Smr domain-containing protein, from the FCB group of bacteria, poses a mixed problem for a binder. The chosen site has a greasy helical face studded with charged residues, and beside it a strand and loops that offer polar backbone. A good partner has to bury the grease, answer the charges and meet the loop. The binder here is a nanobody, and numbers run straight along each chain shown, not by an antibody scheme.

Target: MLRTIDIAHAGQTSSEAIILLEVAISKAKEEGVVAVKIIHGLGSGSIAEKVRSWAQEQKGRFKAVIPGEDYNAFNKDAVNMRSEISNKQDRDFNSRNPGVTIFWL

Starting nanobody: QVQLQESGGGLVQSGGSLRLSCAASRNISSIDFMGWYRQAPGNQRELVASITSYGKLNYVDSVKGRFTISRDIAENTVYLQMNSLNPEDTAVYYCKGILLLPTYVEAYWGKGTQVTVSS

The predicted pose of the binder on its target:
């Protein structure tokens, strides 16, 4: 199961967004979810930048972290993650969407 | 729908203490984020302290060691214990709740309670 959560579009500050990201990941792990797509939007100094920076600090916590721009058939982690997902319909696959980051749990 | 109501504000002398309460209209164990914010005149509303549904606490540096956020699930209430108050803590204090929904987040605010710290 790929769970999608938008943390960017209700007026959150970047600090709130990171706190909510951690809650979203904890919920997904507790429920046995395979992967989480976080919608964070675009832009420098934004929620996107903080999510990507936070992800880099999480060494060893995830099977992979897949930026939306690399979520394609040429990314081995993306292909392997999708082999664990029964419903493979996903408009962001092969779309190079930098507004999302995917966490393979 | 979540309704939030703050109470416990008032006038206190520098060095004093107050405890703020935020009563929620639903089970607070199901609210993913609860936070206290404050806004002094002419300033932007700022986060002061927060607690998540998984129990993680956050504080802004200016209140660390002086303020404690907590919750009482049986009473559906989040508290802010404020000790060693100084005039710079004077503000309207707001409670905020955030729910993670399947595709987005939804935020709810209380009406605010005034805290005034005199020198």
């Amino acid at each position: 199961m790929l769970r999608t959560i938008d943390i960017a579009h209700a007026g959150q500050t970047s600090s709130e967004a990171i706190i909510l990201l951690e809650v979203a990941i904890s919920k997904a792990k507790e429920e046995g979810v395979v992967a989480v797509k976080i919608i964070h939007g675009l832009g420098s100094g934004s929620i996107a930048e903080k999510v990507r920076s936070w992800a880099q600090e999480q060494k060893g916590r995830f099977k992979a972290v897949i930026p939306g721009e690399d979520y394609n058939a040429f990314n081995k982690d993306a292909v392997n993650m999708r082999s664990e997902i029964s419903n493979k319909q996903d408009r962001d696959f092969n779309s190079r969407n930098p507004g999302v980051t995917i966490f393979w749990l | 729908q979540v309704q939030l109501q703050e109470s416990g504000g008032g006038l206190v002398q520098s060095g004093g203490s107050l405890r703020l309460s935020c009563a929620a209209s639903r089970n607070i164990s199901s609210i993913d984020f609860m936070g206290w914010y404050r806004q002094a005149p002419g300033n932007q509303r700022e986060l002061v302290a927060s607690i998540t549904s998984y129990g993680k606490l956050n504080y802004v540096d200016s209140v660390k060691g002086r303020f404690t956020i907590s919750r009482d699930i049986a009473e559906n209430t989040v508290y802010l214990q404020m000790n060693s108050l100084n005039p710079e803590d004077t503000a309207v204090y707001y409670c905020k709740g955030i729910l993670l929904l399947p595709t987005y987040v939804e935020a709810y605010w209380g009406k605010g309670t005034q805290v005034t710290v005199s020198s």

On the target's helices, Ile19, Leu20, Val23 and Ala24 form the greasy part, with Glu16, Glu22, Lys27 and Glu30 around them. Ile5, Asp6 and Ile7 lead into the loop that holds His9, Ala10 and Gln12. In the starting model, the binder's Asp32, Lys56 and Lys96 formed salt bridges with the target's Lys27, Glu22 and Glu16, while its Phe33, Ile98 and Leu100 covered the grease. The structures and the verdicts on binding all come from a prediction model; none has been tested by experiment.

The first design combined Y54F and P102D. Tyr54, in CDR2, lay against the target's Val23, Ser26, Lys27 and Glu30 and hydrogen-bonded to Glu30 and to the backbone of Lys27. Pro102, in CDR3, only grazed Thr4 and Ile5. Predicted binding was improved, so both replacements entered the template. Phe54 kept all the packing but lost both hydrogen bonds, and the binder's Leu100 now also reached the target's Ile5. Perhaps the ring's packing mattered more than its hydroxyl, though Asp102 may share the credit.

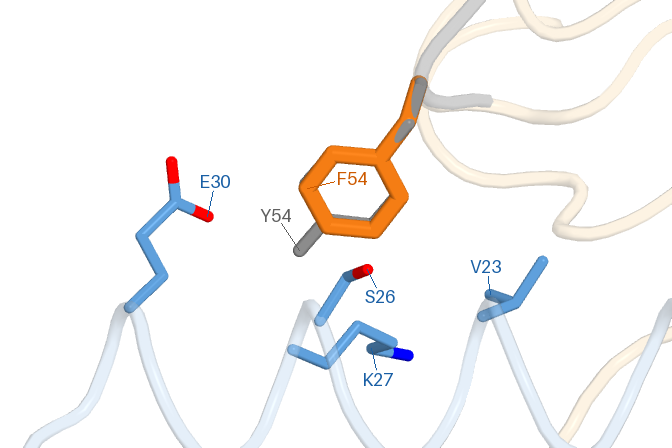
Y54F with the old side chain in gray, the new one in orange and the target's Val23, Ser26, Lys27 and Glu30 in blue. Dashes in these pictures mark polar contacts in a single prediction; the text follows the consensus of the predictions, so the two can differ.

Next came D32E with V105I. Asp32, in CDR1, touched the target's Val23 and paired with Lys27; Val105, in CDR3, lightly met Asp6, Ala10, Gln12 and Leu20. The pair was predicted to weaken binding, and the template stayed as it was. Glu32 kept both of its predecessor's contacts. Ile105 settled against Ala10, but Leu100 lost its contact with Ile5, possibly because the bulkier side chain crowded the loop.

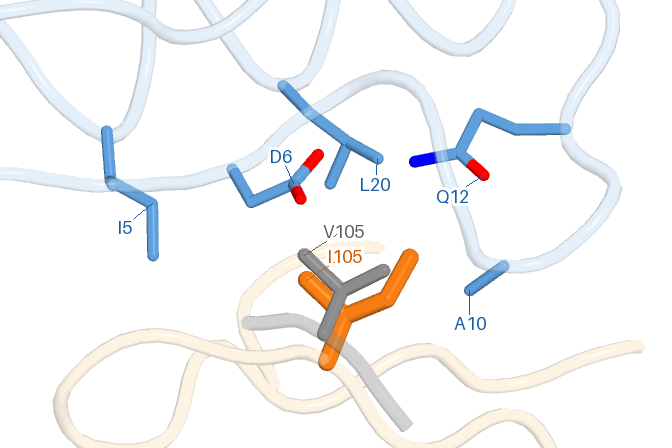
V105I beside the target's Ile5, Asp6, Ala10, Gln12 and Leu20.

F33P and Y104D were then tried together. Phe33, in CDR1, packed on the target's Ile19, and Tyr104, in CDR3, brushed Ile5 and Asp6. The combination was computed to be strongly unfavorable and was dropped. Pro33 still touched Ile19 and added Val23, but Asp104 had no lasting contact, and the binder lost both Asp32's salt bridge to Lys27 and Thr103's backbone pairing with Asp6. A likely contributor is repulsion between Asp104 and the target's Asp6, both negatively charged.

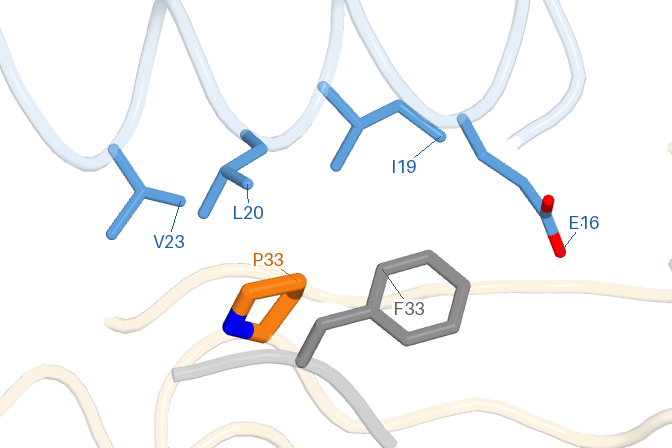
F33P beside the target's Glu16, Ile19, Leu20 and Val23.

Another design paired S53N with D102Y. Ser53, in CDR2, made slight contact with the target's Val23, and Asp102 did the same with Thr4 and Ile5. This version ranked lower than the template and was set aside. Asn53 lost its touch on Val23, while Tyr102 stayed at the margin much as Asp102 had. Such small shifts don't really explain the result.

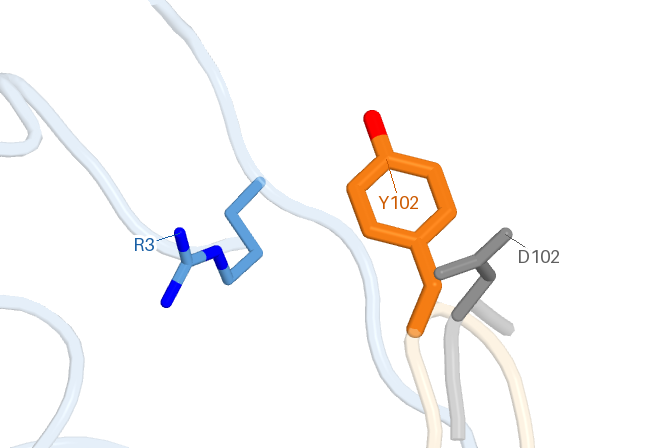
D102Y beside the target's Arg3.

F33G and Y104R followed, again replacing the Phe that covered Ile19 and the Tyr near Ile5 and Asp6. The change was predicted to be severely damaging, and the template held. The model could not settle on a reliable placement for this binder, so its contacts can't be read. Glycine has no side chain with which to cover Ile19, which may be part of the trouble.

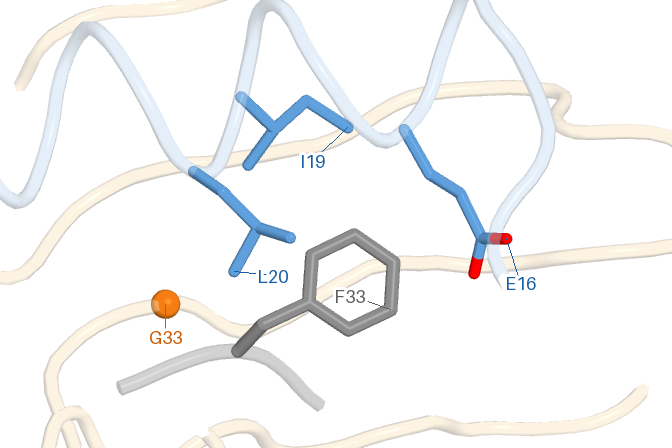
F33G beside the target's Glu16, Ile19 and Leu20.

Y104R returned, this time with S53I and with Phe33 left in place. Ser53 and Tyr104 still made only their light contacts, with the target's Val23 and with Ile5 and Asp6. This pair was predicted to strengthen binding, and Ile53 and Arg104 joined the template. Both new residues stayed in light contact with the same neighbors, while Val105 now packed on Leu20. Arg104's positive charge probably suits the nearby Asp6, but the gain can't be divided between the two replacements.

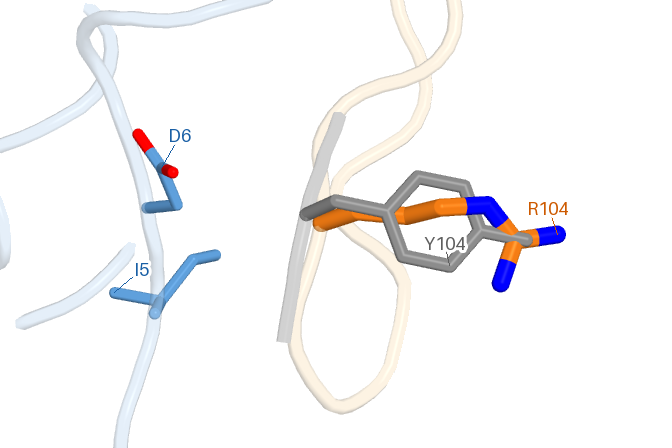
Y104R beside the target's Ile5 and Asp6.

The next design carried K96H and L100F, both in CDR3. Lys96 held a salt bridge with the target's Glu16, and Leu100 sat among Ile5, Leu20, Val23 and Ala24. Predicted binding was reduced, so neither was kept. His96 made a hydrogen bond to Glu16 in place of the salt bridge, and Phe100 lost Ile5. Histidine is often uncharged near neutral pH, so it may answer Glu16 less well than lysine does.

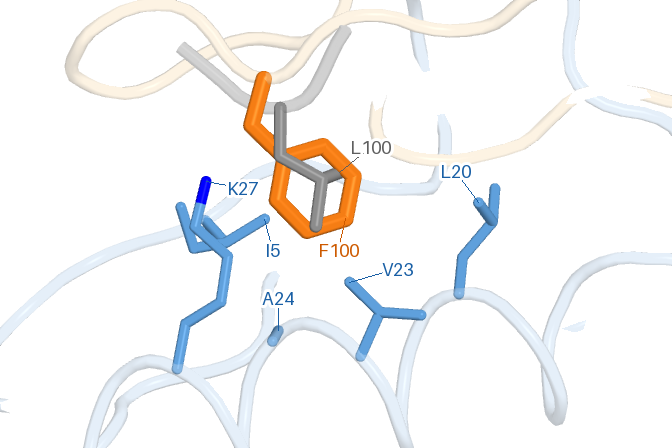
L100F beside the target's Ile5, Leu20, Val23, Ala24 and Lys27.

F33M was tested alongside L101W. Phe33 packed on the target's Ile19, and Leu101, in CDR3, just reached Ile5. The design was computed to be unfavorable, leaving the template unchanged. Met33 actually covered Leu20 as well as Ile19, and Trp101 touched Ile5 no more firmly than Leu had. The listed contacts give no clear reason for the loss.

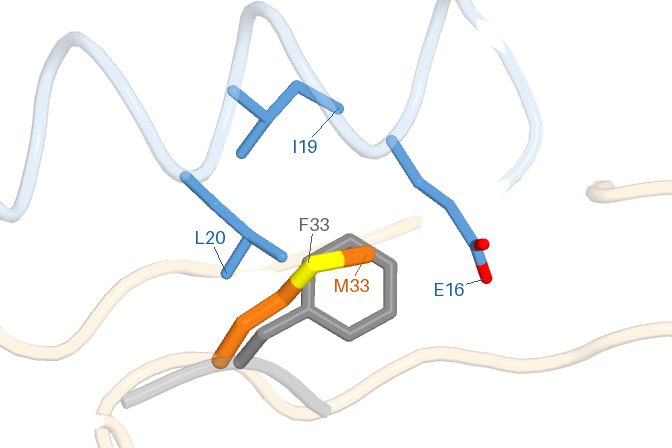
F33M beside the target's Glu16, Ile19 and Leu20.

Two CDR2 replacements came next, S50N and F54K. Ser50 lightly touched the target's Ile19, and Phe54 lay across Val23, Ser26, Lys27 and Glu30. Predicted binding fell sharply, and both were rejected. Lys54 formed a salt bridge with Glu30 but gave up the packing, and contacts elsewhere in the interface disappeared too. One new charge pair probably could not replace the broad cover of an aromatic ring.

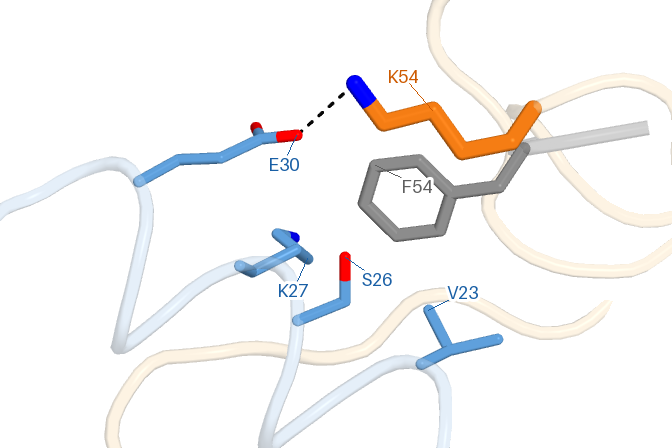
F54K beside the target's Val23, Ser26, Lys27 and Glu30.

T52S was joined by a second use of L101W. Thr52, in CDR2, packed on the target's Val23, and Leu101 was still at the edge of Ile5. The pair ranked lower, and the template went on as before. Ser52 only grazed Val23, Trp101 had no lasting contact, and Leu100 and Thr103 lost their contacts with Ile5 and Asp6. Serine lacks threonine's methyl group, which may account for the thinner packing on Val23.

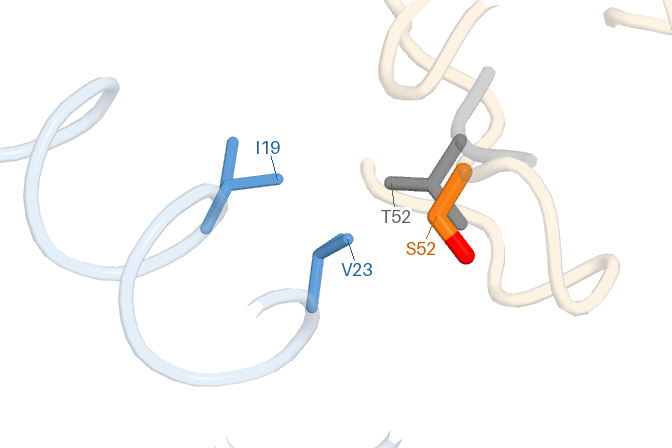
T52S beside the target's Ile19 and Val23.

In L100Y with D102N, one replacement fell in the greasy pocket around the target's Ile5, Leu20, Val23 and Ala24, and the other at the light contact with Thr4 and Ile5. Together they were predicted to be damaging and were not carried on. Tyr100 kept all the packing and even gained a hydrogen bond to the backbone of Leu20, yet Val105 lost its hold on that same Leu20. A polar hydroxyl may fit poorly in such greasy surroundings.

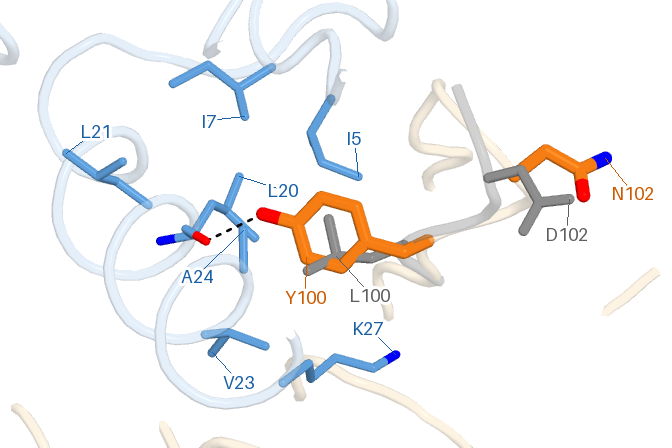
L100Y and D102N beside the target's Ile5, Ile7, Leu20, Leu21, Val23, Ala24 and Lys27.

S50Y and F54S changed the same two CDR2 positions in another way: Ser50 by the target's Ile19, and Phe54 over Val23, Ser26, Lys27 and Glu30. This too was predicted to weaken binding, and the template survived. Tyr50 now packed on Ile19, but Ser54 touched nothing steadily, and Asn58 lost Ile19. Serine is probably too small and polar to replace the ring at position 54.

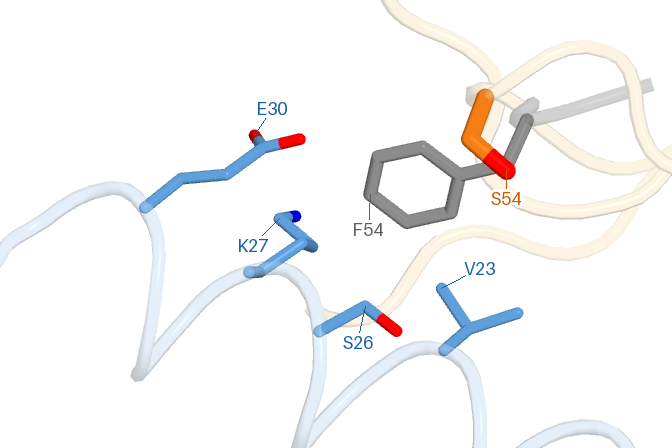
F54S beside the target's Val23, Ser26, Lys27 and Glu30.

L101G and V105S both trimmed CDR3. Leu101 had a faint contact with the target's Ile5, and Val105 packed on Leu20. The design ranked higher, and Gly101 and Ser105 became part of the template. Gly101 paired backbone to backbone with Asp6, taking over from Thr103, and Ser105 hydrogen-bonded to Asp6 through its backbone and to Asp6 and Gln12 through its side chain. Leu100 also reached Ile7. Small residues may let the loop come close to this polar stretch.

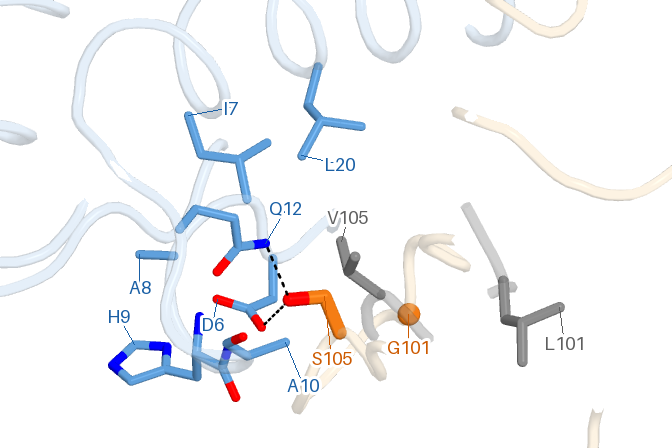
V105S and L101G beside the target's Asp6, Ile7, Ala8, His9, Ala10, Gln12 and Leu20.

L100I and S105D were then tried on that new loop, where Leu100 packed on the target's Ile5, Ile7, Leu20, Val23 and Ala24, and Ser105 bonded to Asp6 and Gln12. Predicted binding was greatly reduced, and the template stood. Ile100 lost Ile5 and Ile7, Asp105 lost its hydrogen bonds, and Gly101's pairing with Asp6 vanished. Placing Asp105 near Asp6 likely sets two negative charges against each other.

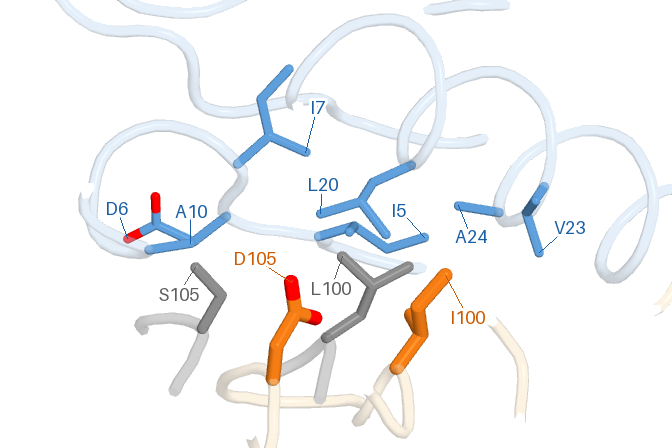
L100I and S105D beside the target's Ile5, Asp6, Ile7, Ala10, Leu20, Val23 and Ala24.

T52N and S105I altered Thr52, packed on the target's Val23, and the same Ser105 with its bonds to Asp6 and Gln12. The outcome was computed to be highly unfavorable, and neither was adopted. Asn52 still packed on Val23, but Ile105 made only loose contacts, and Leu100 let go of Ile5 and Ile7. Isoleucine's side chain cannot hydrogen-bond, which plausibly costs it the links serine had made.

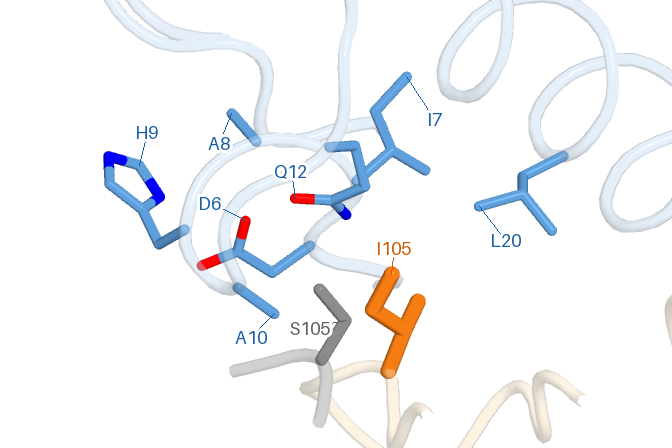
S105I beside the target's Asp6, Ile7, Ala8, His9, Ala10, Gln12 and Leu20.

S50T was combined with L100F, the latter now tried in the trimmed loop. Ser50 grazed the target's Ile19, and Leu100 filled the space among Ile5, Ile7, Leu20, Val23 and Ala24. The design was predicted to be disadvantageous, and the template was retained. Thr50 changed little, while Phe100 lost Ile7, Asp32 lost Val23, and Ser105 lost its side-chain bond to Asp6. The larger, rigid ring may fit this pocket less well than leucine.

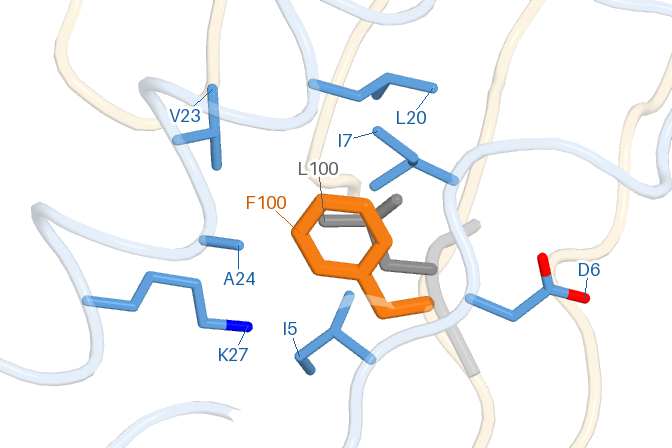
L100F beside the target's Ile5, Asp6, Ile7, Leu20, Val23, Ala24 and Lys27.

The best design overall was therefore the template holding Y54F, P102D, S53I, Y104R, L101G and V105S, with predicted binding far better than the starting nanobody's.

Final nanobody: QVQLQESGGGLVQSGGSLRLSCAASRNISSIDFMGWYRQAPGNQRELVASITIFGKLNYVDSVKGRFTISRDIAENTVYLQMNSLNPEDTAVYYCKGILLGDTRSEAYWGKGTQVTVSS

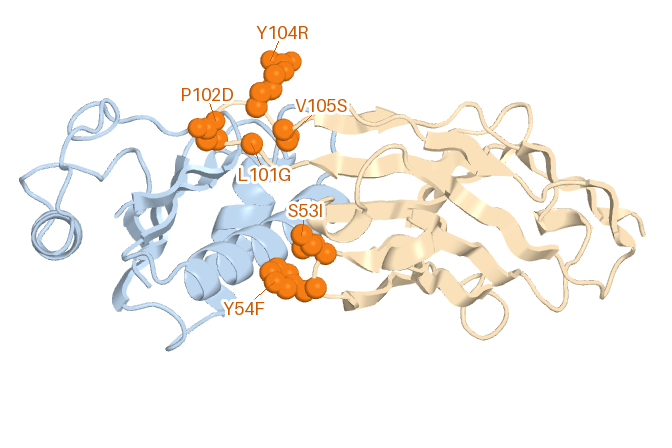
The whole final complex, with the target in pale blue, the binder in pale orange and the side chains that differ from the start as orange spheres.

What the predictions favor at this site is grease on the helix, matched charges around it and a small, polar-friendly loop beside Asp6. Position 54 wants an aromatic ring over the target's Val23 and Lys27; Lys and Ser there both came with losses. Position 33 seems to want Phe against Ile19, since Pro, Gly and Met all fared worse. Position 100 favors Leu, with Phe, Tyr and Ile each in weaker designs. Thr52 also looks worth keeping on Val23. For charge, Asp32 facing Lys27 and Lys96 facing Glu16 are the pairs to preserve.

Near Asp6, the predictions favor Gly at 101, Ser at 105 and Arg at 104, and they argue against adding Asp at 104 or 105, or bulk at 101 or 105. Ile53 and Asp102 belong to the best design, but their contacts are slight and their own share is unknown. Indeed, every replacement was tested with a partner, so these are preferences to build on, not isolated effects.